Minibinder variants against peptidase M15

The target is peptidase M15 from Comamonadaceae, possibly a single domain of it.

Target sequence: MREFLYSEIAVQYGLRNVPDRELLDVAIEAGTQLCSQLLEPIQQQFGRIHVRSGYRSFEVNAAGVNRHNCAADNRGFHTWDHASEHHGVGATACISVPRISRQVLLGLVPYESIAWWIHDHLPAWSHLEFFATPEHSDEVCFNIGWLEKPLKTMTTWRGGPRALHKCLPSVEDRVKLSQTLVNACGV

Starting binder: YYALVKMAIDVRIDDLGMSYSEAIAFIEEKIEVVERTARKADGDERRELESFVQAYKDVLGEVKARKAQ

Co-folded model of the target and the binder:
């Protein structure tokens, strides 16, 4: 996982001027927390994850503001070397989990089940955001983030915008859905 | 595959509060998506996906019958 972090950062440096060493160290620490607290546990439970996007330099994030819903003030937290005023340092990656995407495609598990599993099993989660997928493909693609001061928000664009953290199923239902997810998609 | 699909639909209705009308719409959309995916696949993957489509068609008929009661 640490090799992935250096590879992601190295790609962005190859596209932009190298940030100073302090910013590099902050980005590595934020990315390390994201990986150790969130990405590695997901990979251990559900197999290989696909990282769609990770670190963006400040210049690349600002250039993406109009196209990818990136905020100039780093509200998406893809710029890992810049702290937010209210939430501190953080890191976000856009990922998918192929074993989960397959079972969701087949209709055998609800896509929200990974949100419930993360909510109940990974206490360091800060924010999740599920993207709408093309109608002919049911890939489960989502942002997952770590922040020093977590947001504790889950949103989805699938089937229209919803705040999932405001409509959590009961503990009993989440336990059932999480167990179904682990049984169907776990390694 | 019938048993897997039936269980998945029953969970949505019984545990997640999906109405019969919502379940019918979900199944119809899933049939379209999986059929489209099957047409792009070959060999064993295509056969597996086509079997899921048939399982969904069978469950669709049952849900429609239950709604009509």
């Amino acid at each position: 996982m640490r090799e992935f972090l250096y590879s992601e950062i190295a790609v962005q440096y190859g596209l932009r001027n190298v940030p100073d060493r302090e910013l590099l160290d902050v980005a590595i620490e934020a990315g390390t927390q994201l990986c150790s607290q969130l990405l590695e546990p997901i990979q251990q439970q559900f197999g290989r994850i696909h990282v769609r996007s990770g670190y963006r330099s400040f210049e690349v994030n600002a250039a993406g503001v109009n196209r990818h819903n990136c905020a100039a003030d780093n509200r998406g937290f893809h710029t890992w070397d810049h702290a937010s005023e209210h939430h501190g340092v953080g890191a976000t990656a856009c990922i998918s989990v192929p074993r989960i995407s397959r079972q969701v495609l087949l209709g055998l598990v609800p896509y929200e089940s990974i949100a419930w599993w993360i909510h109940d099993h990974l206490p360091a989660w800060s924010h999740l955001e599920f993207f709408a997928t093309p109608e002919h493909s049911d890939e489960v693609c989502f942002n997952i983030g770590w922040l020093e001061k977590p947001l504790k928000t889950m949103t989805t664009w699938r089937g229209g915008p919803r705040a999932l953290h405001k409509c959590l199923p009961s503990v009993e239902d989440r336990v059932k859905l999480s167990q179904t997810l682990v049984n169907a998609c776990g390694v | 595959y019938y048993a897997l699909v039936k269980m998945a639909i029953d969970v949505r209705i019984d545990d997640l509060g999906m109405s019969y009308s919502e379940a019918i719409a979900f199944i119809e959309e899933k049939i379209e998506v999986v059929e489209r995916t099957a047409r792009k696949a070959d060999g064993d993957e295509r056969r597996e996906l086509e079997s899921f489509v048939q399982a969904y068609k069978d469950v669709l008929g049952e849900v429609k019958a239950r709604k009509a009661q």

All structures and binding outcomes here are computed predictions, and none comes from an experiment.

1. M7Q replaces Met7, which sits on binder helix 1 and has no stable contact with the target. Given this change, the binder will likely bind better than the starting design. Gln7 makes no stable contact either, so the contacts don't explain the gain. M7Q is carried forward.

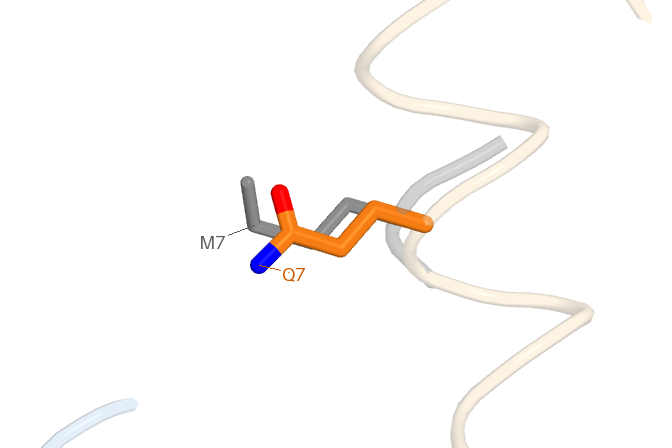
M7Q, with the old side chain in gray and the new one in orange; target residues, blue in these close-ups, are too distant to appear here. Only one of the repeated predictions is pictured each time, with dashes for its possible hydrogen bonds; the text follows the consensus of the predictions, so the two can differ.

2. D15V, also on helix 1, replaces an aspartate that grazes target Asp173. With it, the binder is predicted to hold the target more firmly. Val15 rests against target Asp173 and Leu177. It probably helps by removing a repulsion between like charges and offering the leucine a nonpolar partner. D15V is kept.

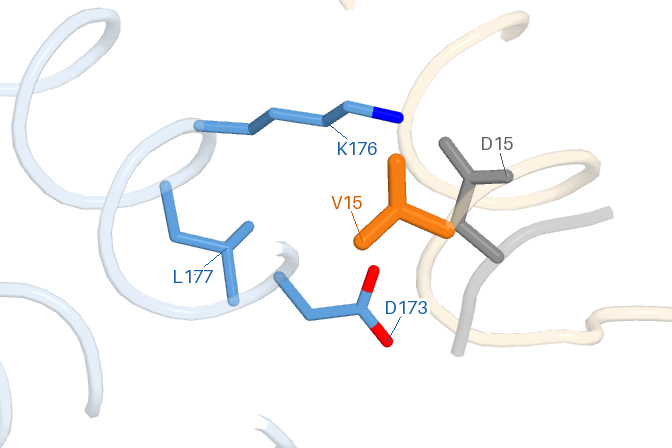
D15V with target Asp173, Lys176 and Leu177.

3. Y56F removes the hydroxyl from helix 3's Tyr56, which hydrogen bonds to the backbone of target Leu106. Relative to the best design so far, the modelled association is about the same. Phe56 lies against target Leu108, while binder Gln7 picks up target Thr180 and Asn183, and binder Val15 reaches target Lys176. These contacts may offset the lost bond. Tyr56 stays.

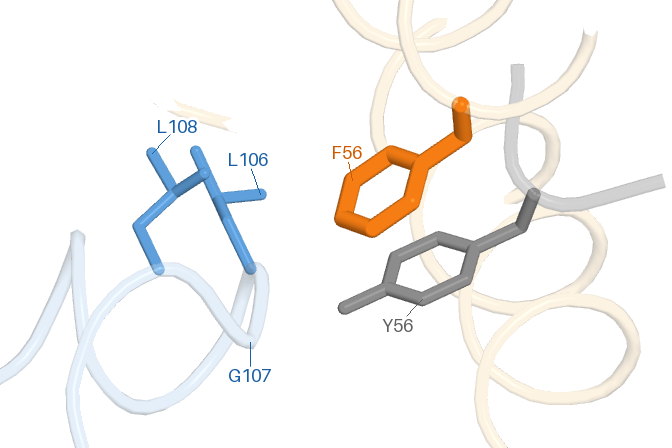
Y56F with target Leu106, Gly107 and Leu108.

4. F52R/Y56F removes that hydroxyl again and also replaces Phe52, a helix 3 residue lying against target Leu106 and Leu108. This mutant is likely a far poorer binder than the best design so far. No reliable bound arrangement emerges. Since Y56F alone made little difference, suspicion falls on the arginine. Neither change is kept.

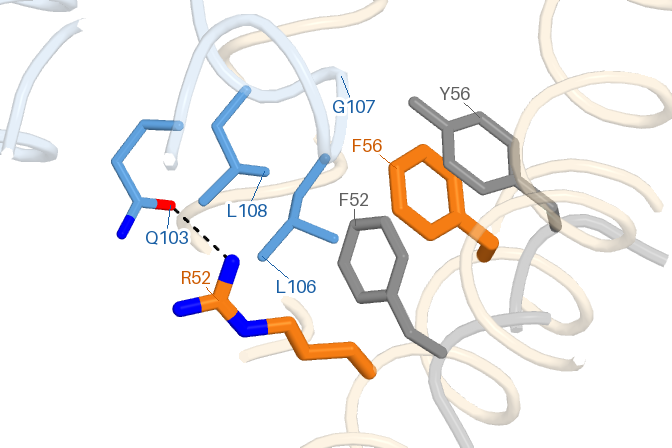
F52R/Y56F with target Gln103, Leu106, Gly107 and Leu108.

5. F52R alone replaces the ring touching those two target leucines and leaves binder Tyr56 intact. Given this change, the binder will likely bind far worse. Its placement is again uncertain, and the arginine is enough to cause the loss, probably because a charge is costly to bury against leucines. The change is dropped.

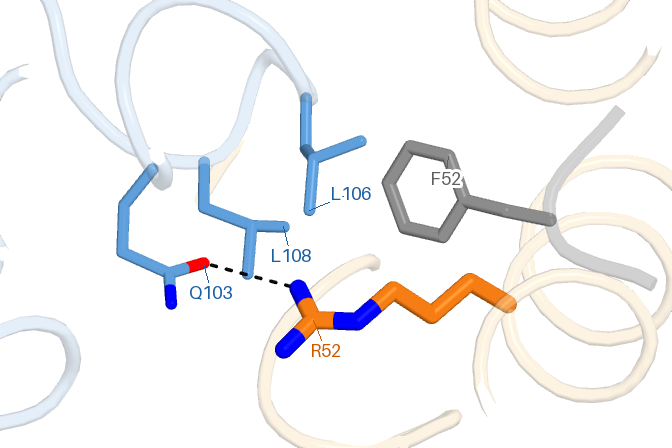
F52R with target Gln103, Leu106 and Leu108.

6. G61A adds a methyl group at a helix 3 position with no lasting target contact. With it, the binder is expected to hold the target about as firmly. Ala61 also stays off the interface. Alanine generally suits a helix better than glycine, but no benefit shows here, and Gly61 remains.

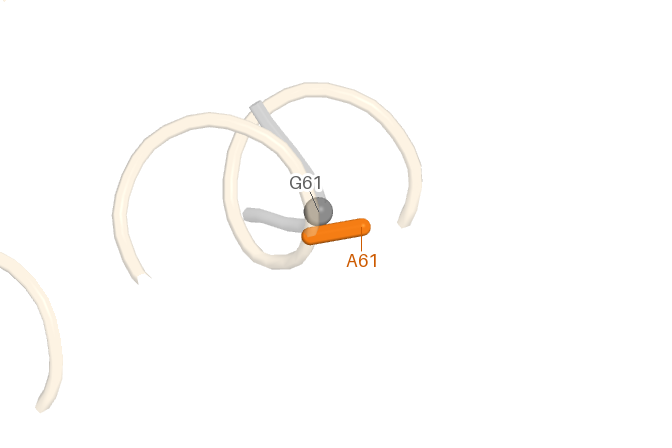
G61A, with no target residue near enough to draw.

7. F26S removes a helix 2 ring that lightly brushes target Gly107. Relative to the best design so far, it weakens the predicted association. Ser26 makes no stable target contact, although binder Leu4, Val15 and Lys30 gain contacts with target Leu108, Lys176 and Leu105, respectively. The ring may support the binder's own helix packing in a way a small polar residue cannot. Phe26 stays.

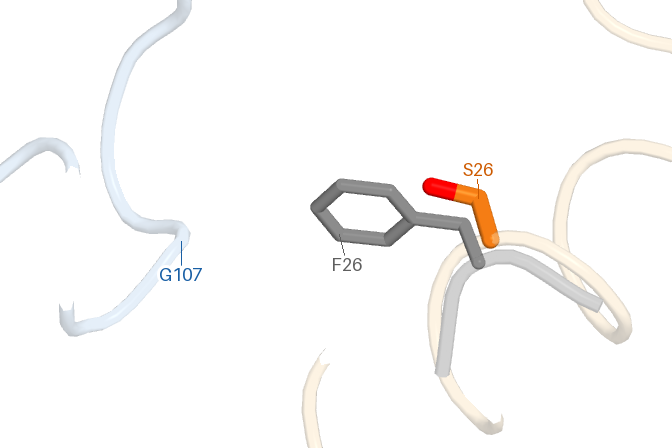
F26S with target Gly107.

8. V11K/R12F changes two helix 1 neighbors: Val11 just reaches target Leu177, and Arg12 skims target Gly107, Val109 and Pro110. The result is likely a far poorer binder than the best design so far. Lys11 only grazes target Thr180, while Phe12 settles against target Val109 and Pro110. Putting a charge near the target leucine may be the problem, but the two effects can't be separated. Both changes are dropped.

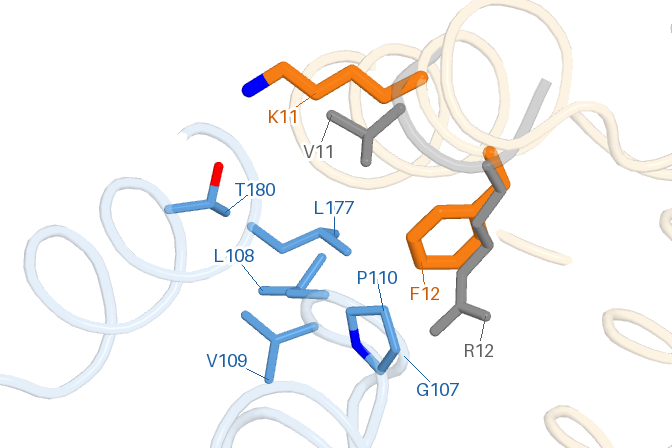
V11K/R12F with target Gly107, Leu108, Val109, Pro110, Leu177 and Thr180.

9. K30F replaces a helix 2 lysine that hydrogen bonds to the backbone of target Leu105 and leans on target Gly107. Given this change, the binder will likely bind far worse. There is no dependable complex to inspect. A plausible reason is that phenylalanine brings bulk and cannot donate a hydrogen bond to the backbone carbonyl. Lys30 stays.

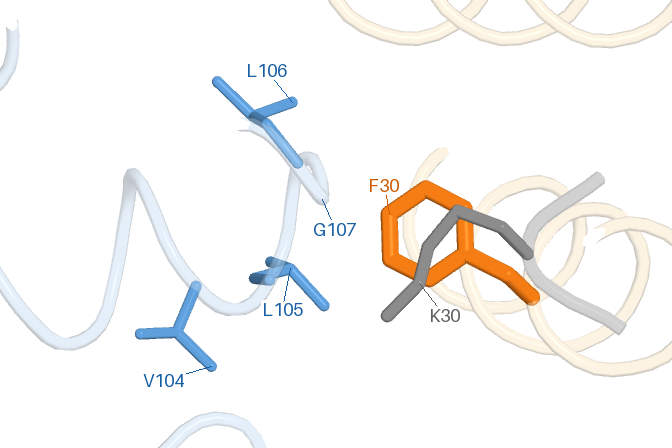
K30F with target Val104, Leu105, Leu106 and Gly107.

10. F52I puts a smaller, branched side chain in place of the ring against target Leu106 and Leu108. With it, the binder is predicted to hold the target far more firmly. Ile52 touches both leucines only lightly. Binder Leu4 now meets target Asn183, and binder Gln7 contacts target Thr180 and hydrogen bonds to Asn183, while the salt bridge from binder Glu45 to target Arg102 is lost. Less bulk, still nonpolar, may let helix 1 seat better. F52I is carried forward.

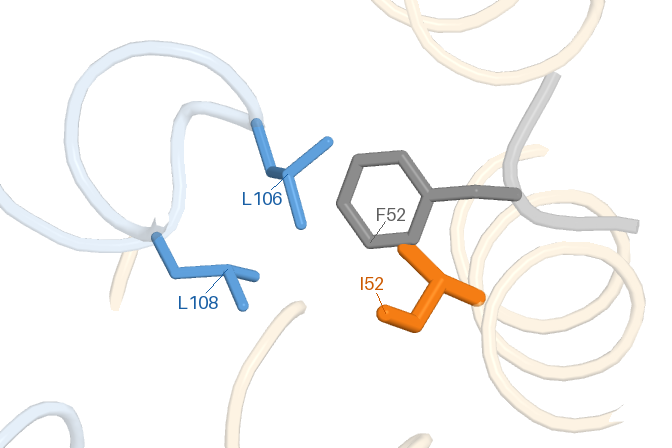
F52I with target Leu106 and Leu108.

11. V11T/Y56F alters binder Val11, now resting on target Leu177, and binder Tyr56, now hydrogen bonded to the backbone of target Leu106 and Gly107. Relative to the best design so far, the pair greatly weakens the computed association. Both new residues keep the same neighbors, but Phe56 cannot form those bonds, and binder Leu4 and Gln7 lose their contacts. The polar threonine may be responsible, or the tyrosine hydroxyl may matter more alongside Ile52. Neither change is kept.

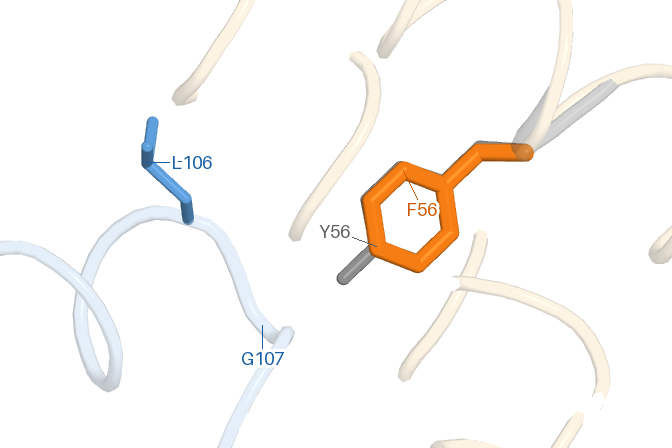
Y56F with target Leu106 and Gly107, the old binder superimposed on the new pose.

12. V11M/L49I replaces the valine against target Leu177 and helix 3's Leu49, which sits against target Leu106. This is likely a poorer binder than the best design so far. Met11 spreads across target Pro110, Leu177 and Thr180, but Ile49 leaves Leu106 and merely brushes target Arg102. Binder Leu4 and Gln7 again disengage. The longer methionine might displace helix 1, or the lost leucine contact might be the cost. The pair is dropped.

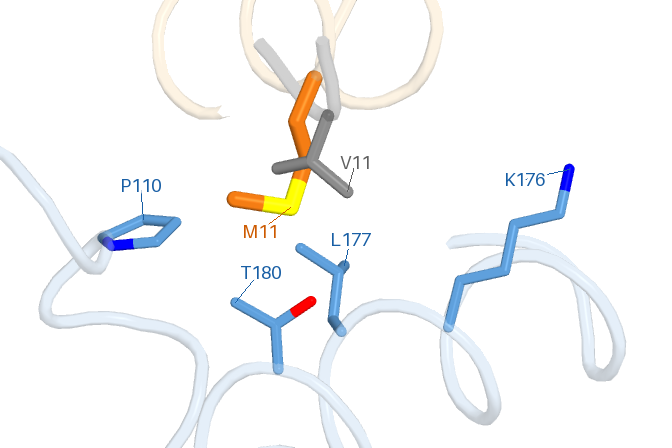
V11M with target Pro110, Lys176, Leu177 and Thr180.

13. V11N/Y56D puts an amide in place of the valine on target Leu177, and an acid in place of the tyrosine bonded to target Leu106 and Gly107. Given both, the binder will likely bind far worse. Asn11 keeps Leu177 and hydrogen bonds to target Thr180, but Asp56 has no stable partner, and binder Arg12 and Leu16 lose contacts. Aspartate is short and cannot donate to backbone carbonyls, which probably contributes, though its effect isn't isolated. Neither change is kept.

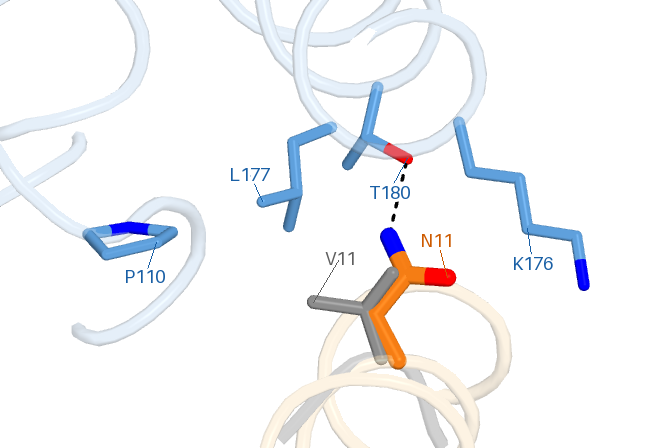
V11N with target Pro110, Lys176, Leu177 and Thr180.

14. T37E replaces a helix 2 threonine that has no consistent target contact. With it, the binder is expected to hold the target about as firmly. Glu37 touches target Leu105, and both it and binder Glu45 form salt bridges with target Arg102. Such bridges may only repay the cost of taking the charges out of water. Thr37 remains.

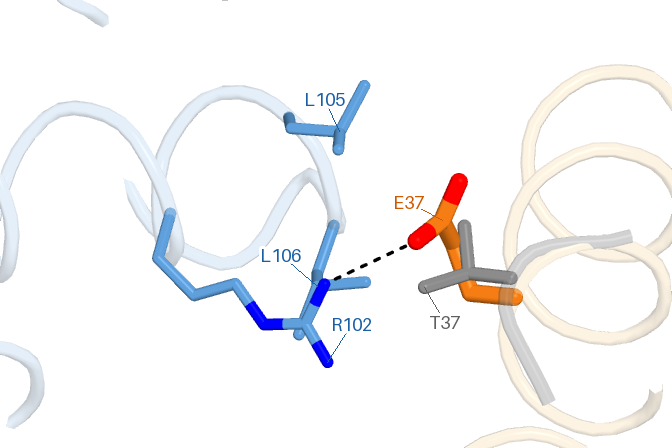
T37E with target Arg102, Leu105 and Leu106.

15. A8E/V15D puts two acids on helix 1, where Ala8 sits against target Leu108 and Val15 against target Asp173, Lys176 and Leu177. The mutant is likely a far poorer binder than the best design so far. It can't be placed reliably on the target. V15D undoes the favorable change in mutant 2, and Glu8 may add to the damage by crowding a leucine with a charge. Both are dropped.

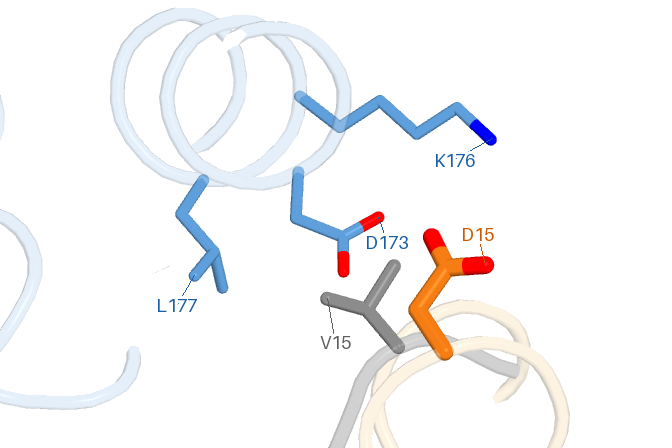
V15D with target Asp173, Lys176 and Leu177, the mutant superimposed on the earlier design's pose.

16. Y1M/R12Y changes the binder's N-terminal Tyr1, which has no stable target contact, and Arg12, which hydrogen bonds to the backbone of target Gly107 and touches target Pro110. Relative to the best design so far, the pair strengthens the predicted association. Met1 stays off the interface, and Tyr12 gives up the bond but lies against Pro110. Binder Val11 gains target Thr180, and binder Ile52 sits more fully on target Leu108. Aromatic rings pair well with proline, so Tyr12 is the likelier contributor, though neither change is tested alone. Both are kept.

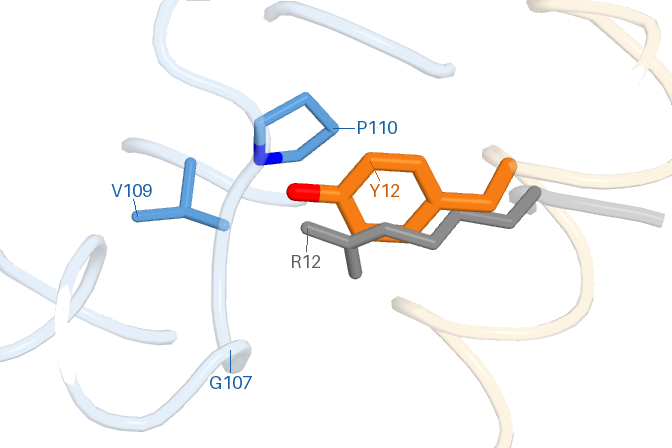
R12Y with target Gly107, Val109 and Pro110.

The best design overall is mutant 16, which carries Y1M/M7Q/R12Y/D15V/F52I and is predicted to bind far better than the starting design.

Final binder: MYALVKQAIDVYIDVLGMSYSEAIAFIEEKIEVVERTARKADGDERRELESIVQAYKDVLGEVKARKAQ

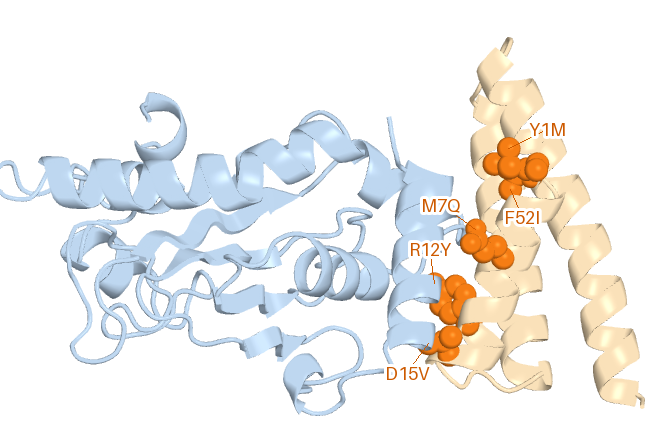
The final complex, with the target in pale blue, the binder in pale orange and the side chains of Y1M/M7Q/R12Y/D15V/F52I as orange spheres.

The predictions favor a mostly nonpolar binder face covering two parts of the target. Along the target helix from Asp173 to Asn183, they favor compact valines at binder positions 11 and 15, supported by Leu4, Leu16 and a hydrogen bond from Gln7. Every replacement of Val11 fares worse, though always in company with a second change.

Around target Leu105 to Pro110, the favored binder has a small Ala8, rings at 12 and 26, and aliphatic residues at 33, 34, 49 and 52, with isoleucine well ahead of phenylalanine at 52. Binder Lys30 and Tyr56 supply hydrogen bonds to the target backbone, with clearer evidence for needing the lysine. Binder Glu48 pairs with target Arg102, and further salt bridges there bring no predicted gain.

The predictions argue against arginine at binder position 52, aspartate at 15, serine at 26 and phenylalanine at 30. Less directly, they also disfavor charges at 8, 11 and 56.